Q: The target is a DUF3263 domain-containing protein from Gordonia, with this sequence: MAINSKQQEMLQFETSWYSLGGGSSRQIIEQFGLSDRDFFSEVDRLVDTDPPEALSRAELRRMREVIRRRLWMAR

The starting binder is a nanobody, numbered sequentially along its chain: EVQLVESGGGLVQPGGSLTLSCAASGFTFTELDMAWYRQAPGKKRELVAFINTGGDTDYMDSVKGRFTISRDNAKNSVYLQMNSLRAEDTAVYYCAATDRTTFDISWGQGTLVTVSS

The two are predicted to dock like this:
Amino acid sequence: MAINSKQQEMLQFETSWYSLGGGSSRQIIEQFGLSDRDFFSEVDRLVDTDPPEALSRAELRRMREVIRRRLWMAR
Amino acid sequence: EVQLVESGGGLVQPGGSLTLSCAASGFTFTELDMAWYRQAPGKKRELVAFINTGGDTDYMDSVKGRFTISRDNAKNSVYLQMNSLRAEDTAVYYCAATDRTTFDISWGQGTLVTVSS
């Protein structure tokens, strides 16, 4: 239900980076200690349950598209 | 809460080898993404090697081909095999674990590796 501060940081990171491809894998490991698979699986879930209020519907759609592509590539 | 204990640091000559170990406790080890970081005097901490829960790895460019990260889930441990050591590898090495349910990062206290003649 309520997300913790680390989950908020993950959402904020992706809000800042989705328009540039979602952030580099190295950047994600260094900041969050997570693989692409683990990181993008969680932000995908968070966008569904706790969408960033600052983003428009169109921006959320673009963000979801980037997240899904990164998950697909992390297979 | 995750507890991490590093060991295996020491003094070694250039070209030598050393194995670092990190024992993890207080959680479900198979749910942790694990990494080794290092910090040399006057430098910022940098990622050395990473291993996810599935065994996929990543390395910083300067250690690729010389260092190998591995995990042993039965022993709740992660390892860093360091070969062909160079003076530039001198640093305090830290084990780190990321909990996939809370996303908190836990750090060990560090183990010193000195590469010197």

A: The structures and binding outcomes discussed here are all computational estimates, and none has been measured.

Q: With that nanobody as the template, what does the substitution R100E do?

A: Computed binding goes down sharply. In the template, R100 in CDR3 lies against the target's D38 and forms a salt bridge with it, whereas the variant has no reliable predicted placement. Glutamate would put one negative charge beside another, so repulsion is a likely cause. The template keeps R100.

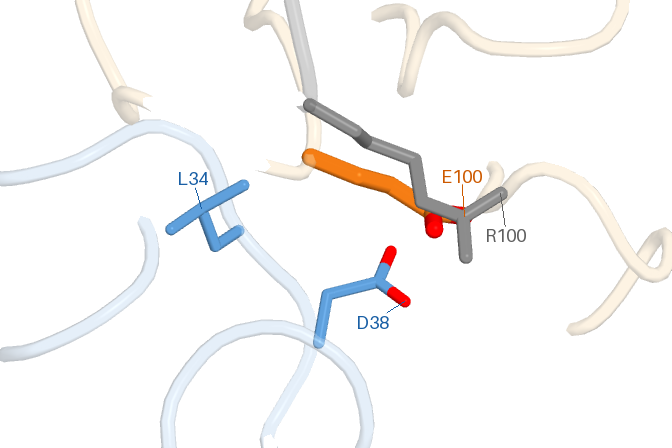
R100E is overlaid on the template's pose, with the old side chain in gray, the new one in orange and target residues L34 and D38 in blue. Only one of the repeated predictions is pictured each time, with dashes for its possible hydrogen bonds; a bond that most other predictions lack is treated as absent in the text.

Q: What about F103Q, further along CDR3?

A: It is predicted to be very harmful. The binder's F103 nestles among target residues K6, Q7, M10, L34 and E42, and with glutamine no convincing complex emerges. A flexible polar amide is probably a poor substitute for a ring that covers methionine, leucine and the carbon-rich parts of their neighbors.

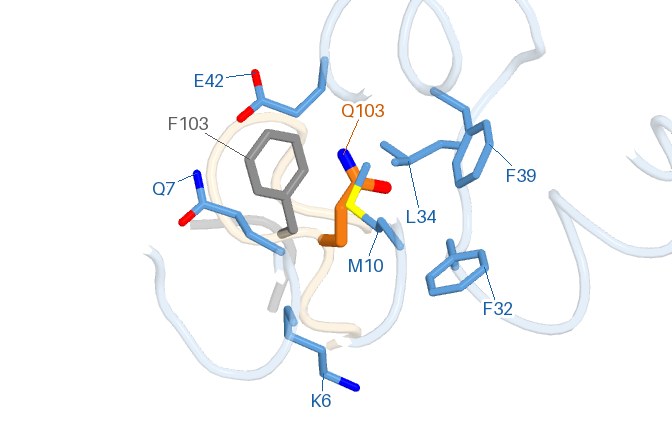
F103Q is superimposed on the template's pose among target residues including K6, Q7, M10, L34 and E42.

Q: How does D33K in CDR1 fare?

A: Computed binding falls a long way. The binder's D33 sits near the like-charged target D38, so lysine might seem attractive, but D33 also hydrogen bonds to the backbone of target S35. Lysine cannot accept a hydrogen bond as aspartate does, which may explain the loss, though the variant's position is too uncertain to tell.

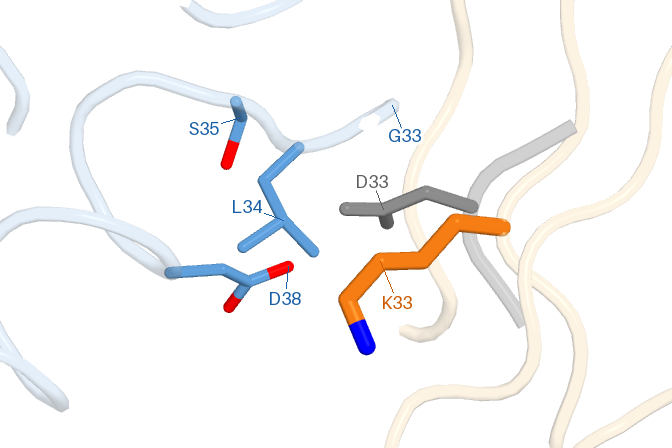
D33K is shown beside target residues G33, L34, S35 and D38.

Q: And G54D in CDR2?

A: Computed binding goes up, and this variant becomes the template. Glycine makes no consistent contact with the target, while aspartate forms a salt bridge with the target's R37. The gain plausibly comes from adding a complementary charge at a previously unused position.

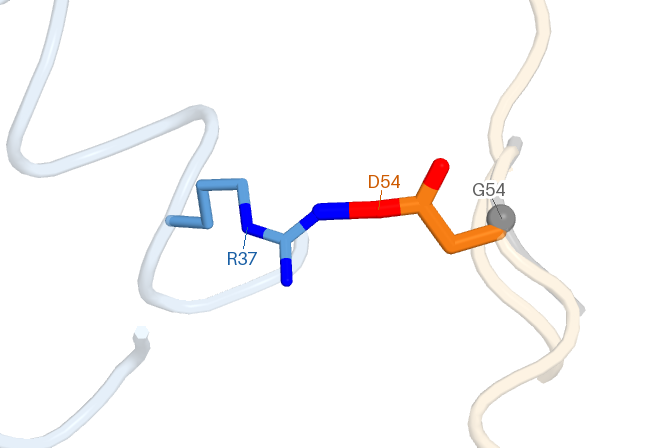
G54D is shown with the target's R37.

Q: With D54 in place, what happens with R100K+F103R?

A: The pair is predicted to be strongly harmful, and the complex cannot be modelled with confidence. Lysine keeps the positive charge that pairs with target D38, while arginine brings a charge to the ring's site beside target M10 and L34. The second change looks more disruptive, but this variant does not separate them.

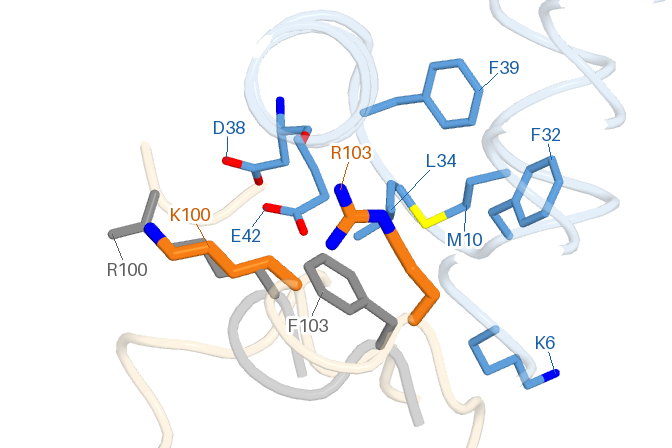
R100K+F103R is laid over the template's pose, with target residues including K6, M10, L34, D38 and E42.

Q: What does F50L do?

A: Computed binding goes down, so F50 stays. Leucine at this CDR2 position touches the same target residues as phenylalanine: I29, L34 and S35. Nearby, binder D33 gains contact with target L34 and D38, and binder N52 gains a hydrogen bond to target S35, but the framework's L47 loses touch with target E30. The smaller side chain may fill the space less well, in a way these adjustments do not offset.

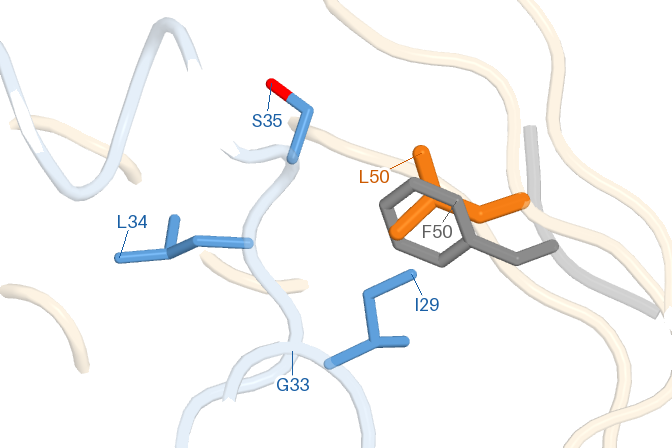
F50L is shown against target residues I29, G33, L34 and S35.

Q: How about F50Y+R100A?

A: This brings a large drop in computed binding, with no dependable bound arrangement. Tyrosine adds a hydroxyl to the ring that lies on target I29, L34 and S35, and alanine gives up both the charge and most of the bulk that meet target D38. Either or both could be responsible.

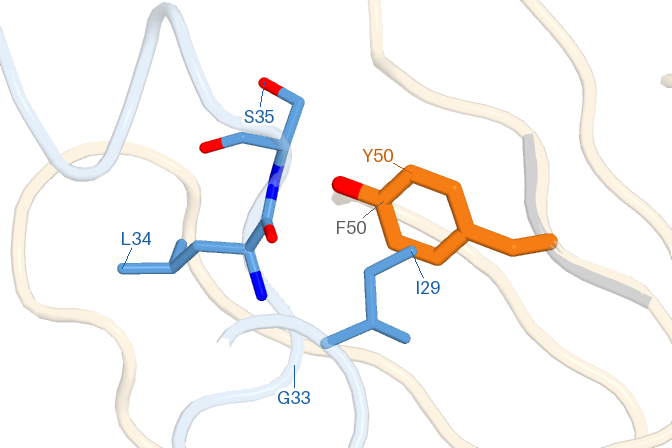
The F50Y substitution is overlaid on the template's pose near target residues I29, G33, L34 and S35.

Q: What is the prediction for D54Q+R100H?

A: It is predicted to be harmful. The binder's Q54 only grazes target R37, and its H100 still rests on target D38 but makes a hydrogen bond in place of the salt bridge. Two charge pairs disappear together, which could account for the decline, though the share of each is unknown.

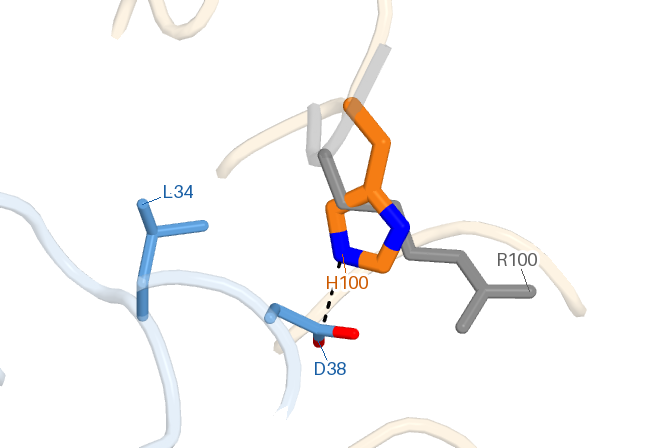
The R100H substitution is shown with target residues L34 and D38.

Q: And N52L+R100K?

A: Computed binding goes down steeply, and the nanobody's placement becomes uncertain. In the template, N52 in CDR2 just brushes target S35, and leucine may be an awkward fit in that polar spot. Lysine might also meet target D38 less well than arginine does. Neither substitution appears alone, so the cause stays open.

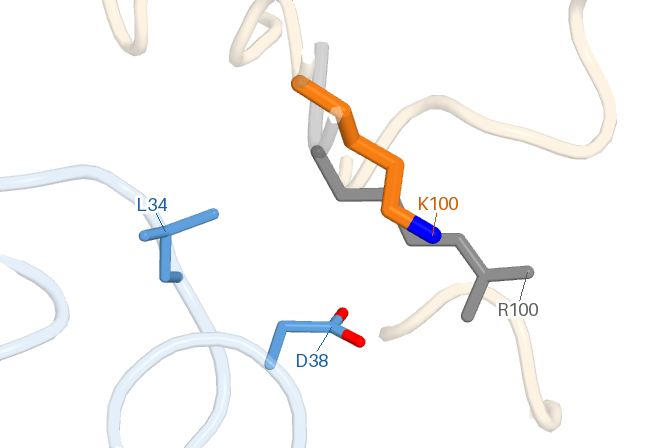
The R100K substitution is superimposed on the template's pose beside target residues L34 and D38.

Q: What comes of Y59F+R100L?

A: The pair is predicted to be helpful, and both substitutions join D54 in the template. Binder position 59 hydrogen bonds to target R26 through its backbone, so phenylalanine keeps that bond. L100 loses the salt bridge to target D38 but still lies against that residue. The charge pair is therefore dispensable here, and nonpolar contact may serve instead. The contacts do not explain the gain, and neither substitution can take sole credit.

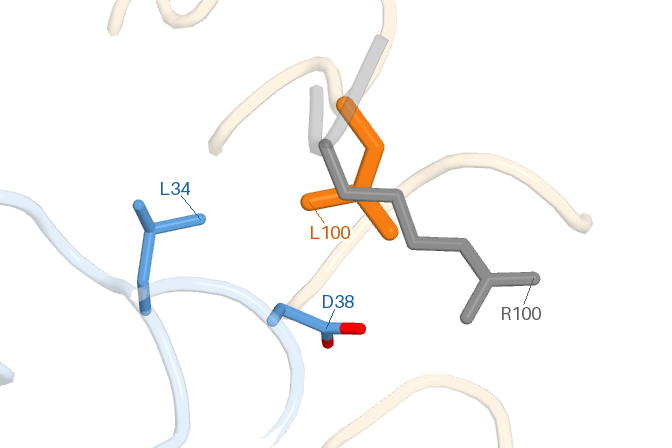
The R100L substitution is shown next to target residues L34 and D38.

Q: On that template, what does D54F+F103E do?

A: Computed binding drops heavily, and no trustworthy model of the complex results. Phenylalanine at 54 cannot form the salt bridge with target R37. Glutamate at 103 would replace the ring with a negative charge near the target's hydrophobic M10 and L34 and its acidic E42. Both changes are plausible liabilities.

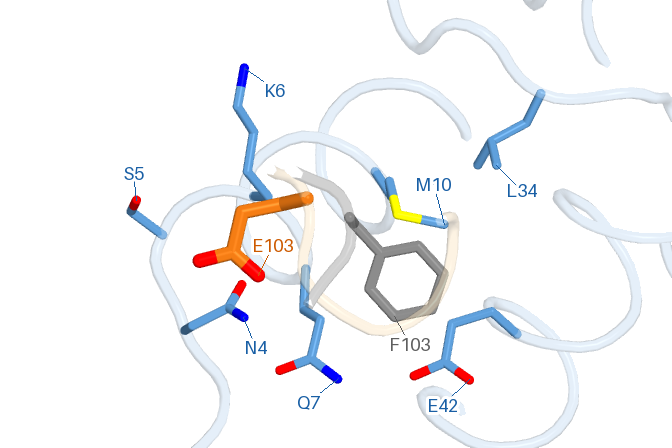
The F103E substitution is laid over the template's pose, with target residues including K6, Q7, M10, L34 and E42.

Q: How does F59S+F103T compare with the template?

A: It is predicted to be very harmful, leaving the binding geometry unresolved. Serine could in principle keep the backbone bond to target R26, whereas threonine is much too small to cover the surface that binder F103 does. Loss of that ring fits the earlier variants at 103, although a cost from F59S cannot be excluded.

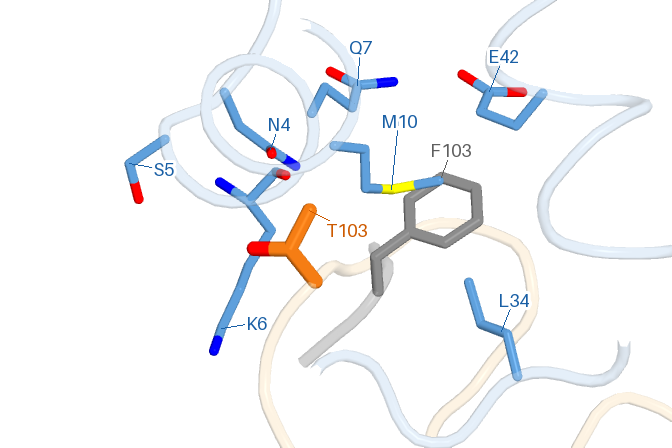
The F103T substitution is overlaid on the template's pose, with target residues including K6, Q7, M10, L34 and E42.

Q: What about F50Y+F59W?

A: Computed binding goes far down, even though both residues remain aromatic. Binder Y50 still touches target I29 and S35 but no longer L34, and W59 has no stable contact, losing the bond to target R26. The binder's D58 also loses its salt bridge to that arginine, while its L47 and N52 part from target E30 and S35, respectively. Together, the larger side chains seem to unsettle this side of the interface.

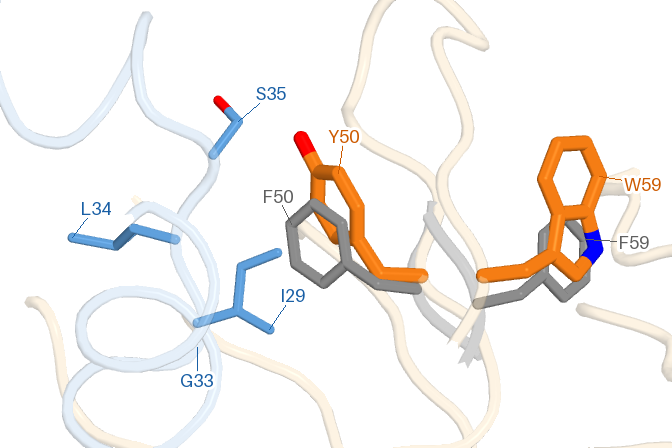
F50Y+F59W is shown with target residues I29, G33, L34 and S35.

Q: What is the effect of T98V in CDR3?

A: This substitution is predicted to be severely harmful. Binder T98 sits against target G33 and L34 and hydrogen bonds to the backbone of G33. Valine has nearly the same shape and keeps both packing contacts, but it has a methyl in place of the hydroxyl and loses the bond. That points to the hydrogen bond as threonine's key contribution.

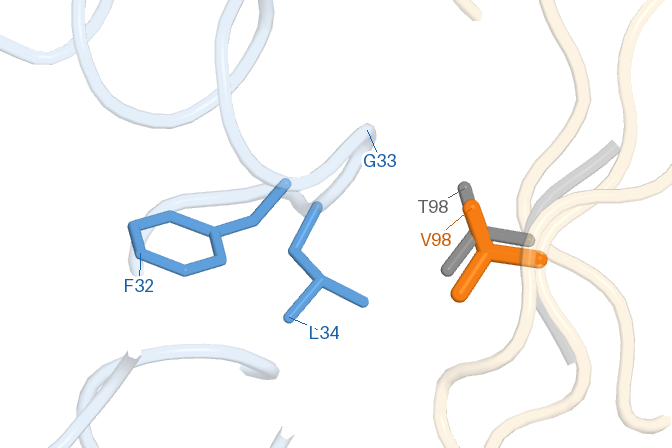
T98V is shown alongside target residues F32, G33 and L34.

Q: And N52E+D54G?

A: Computed binding holds about level, and the template stays as it is. Glycine at 54 gives up the salt bridge to target R37, but binder E52 forms its own. E52 also adds a hydrogen bond to target S35, which asparagine simply rests against, while coming near the negative charge of target D38. The gains and losses appear to cancel, suggesting that the arginine can be reached from either position.

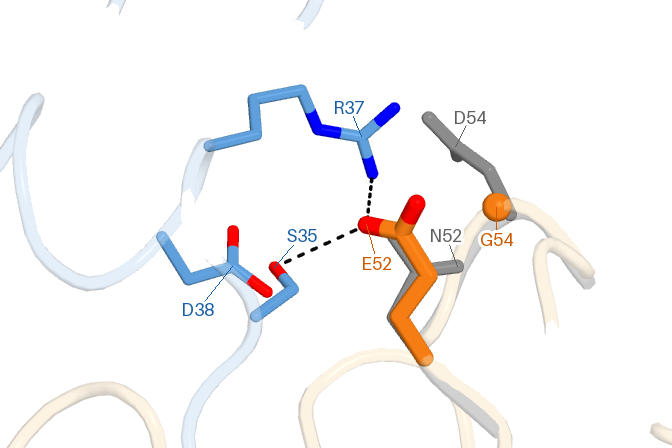
N52E+D54G is shown with target residues S35, R37 and D38.

Q: How does L100I turn out?

A: It is predicted to be harmless, with no clear benefit, so the template keeps L100. Isoleucine leans on target D38 as leucine does. This contact apparently tolerates either branching pattern in a nonpolar side chain of that size.

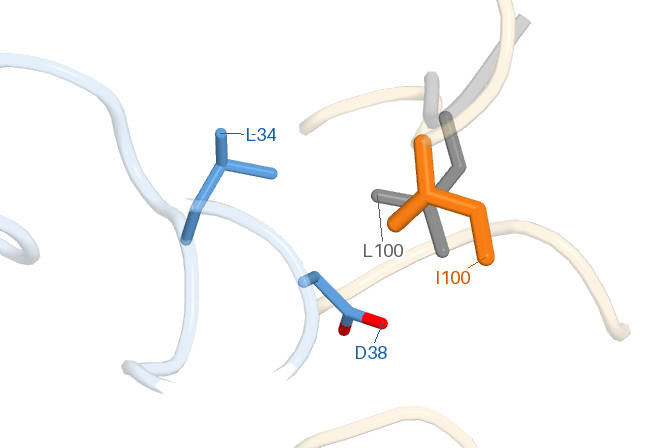
L100I is shown beside target residues L34 and D38.

Q: What does T98I do?

A: Computed binding goes down greatly, and the variant has no well-defined position on the target. Like valine, isoleucine lacks the hydroxyl for bonding to the backbone of target G33. Its extra carbon may also crowd that glycine and the neighboring L34.

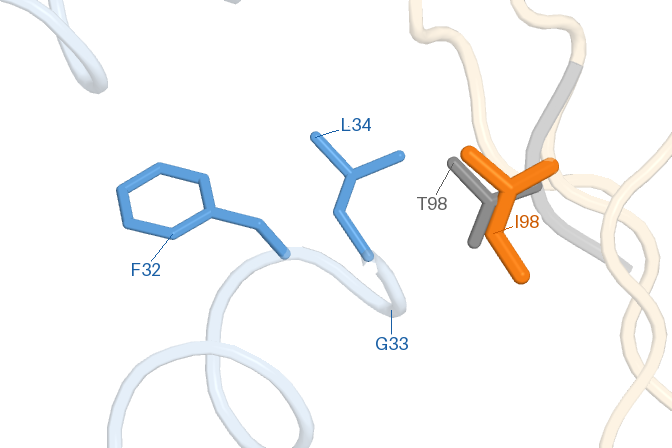
T98I is shown near target residues F32, G33 and L34.

Q: What happens with T102P?

A: Proline here is predicted to be highly harmful, and no reliable complex is obtained. Binder T102 uses its backbone to hydrogen bond with target N4. Proline removes the backbone NH and restricts the shape of the loop, so it could break that bond or displace the adjacent F103.

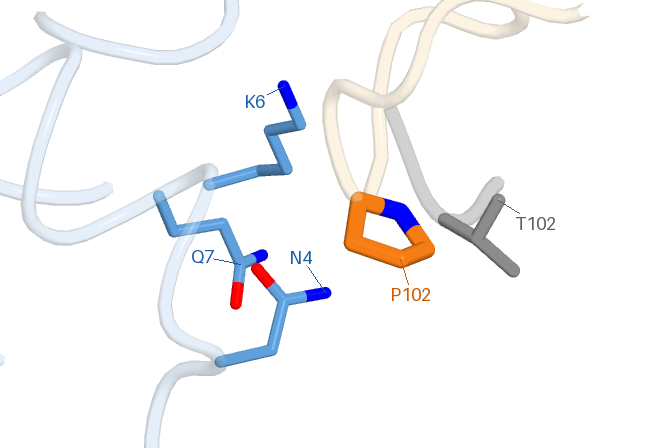
T102P is superimposed on the template's pose with target residues N4, K6 and Q7.

Q: Which design ranks best overall?

A: The one carrying G54D+Y59F+R100L. Its computed binding is far above that of the starting nanobody, and its interface is predicted with confidence.

Its sequence is: EVQLVESGGGLVQPGGSLTLSCAASGFTFTELDMAWYRQAPGKKRELVAFINTDGDTDFMDSVKGRFTISRDNAKNSVYLQMNSLRAEDTAVYYCAATDLTTFDISWGQGTLVTVSS

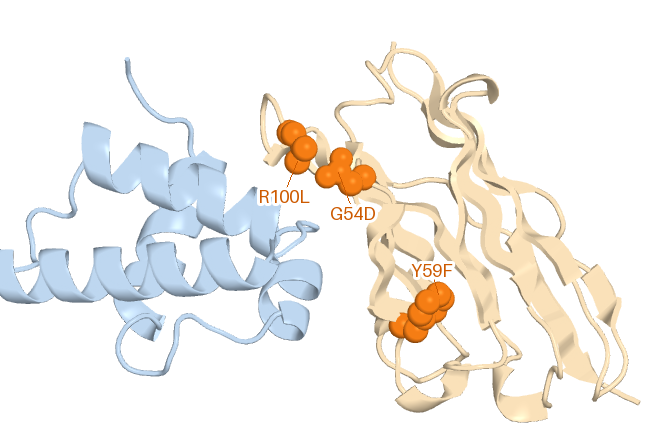
The whole final complex is shown with the target in pale blue, the binder in pale orange and the side chains of G54D+Y59F+R100L as orange spheres.

Q: What does this target want from a binder?

A: The predictions favor phenylalanine at two binder positions: 103, against target K6, Q7, M10, L34 and E42, and 50, against target I29, L34 and S35. They also favor small polar side chains that bond to the target's backbone, with T98 reaching target G33 and D33 reaching target S35. The binder's Y37, L47 and I105 add contacts in the model, though no variant tests them.

Among the charged contacts, an acidic partner for target R37 is favored, either D54 or, about equally, E52 with glycine at 54. Binder D58 pairs with target R26. Opposite target D38, position 100 needs no positive charge, since leucine and isoleucine both do well alongside F59. Binder positions 59 and 102 bond through their backbones, so preserving the local shape probably matters there.

The predictions argue against replacing either F50 or F103, removing the hydroxyl at 98, or putting lysine at 33, glutamate at 100 or proline at 102. Even a substitution of nearly identical shape can cost much of the computed binding when it removes a hydrogen bond to the target's backbone.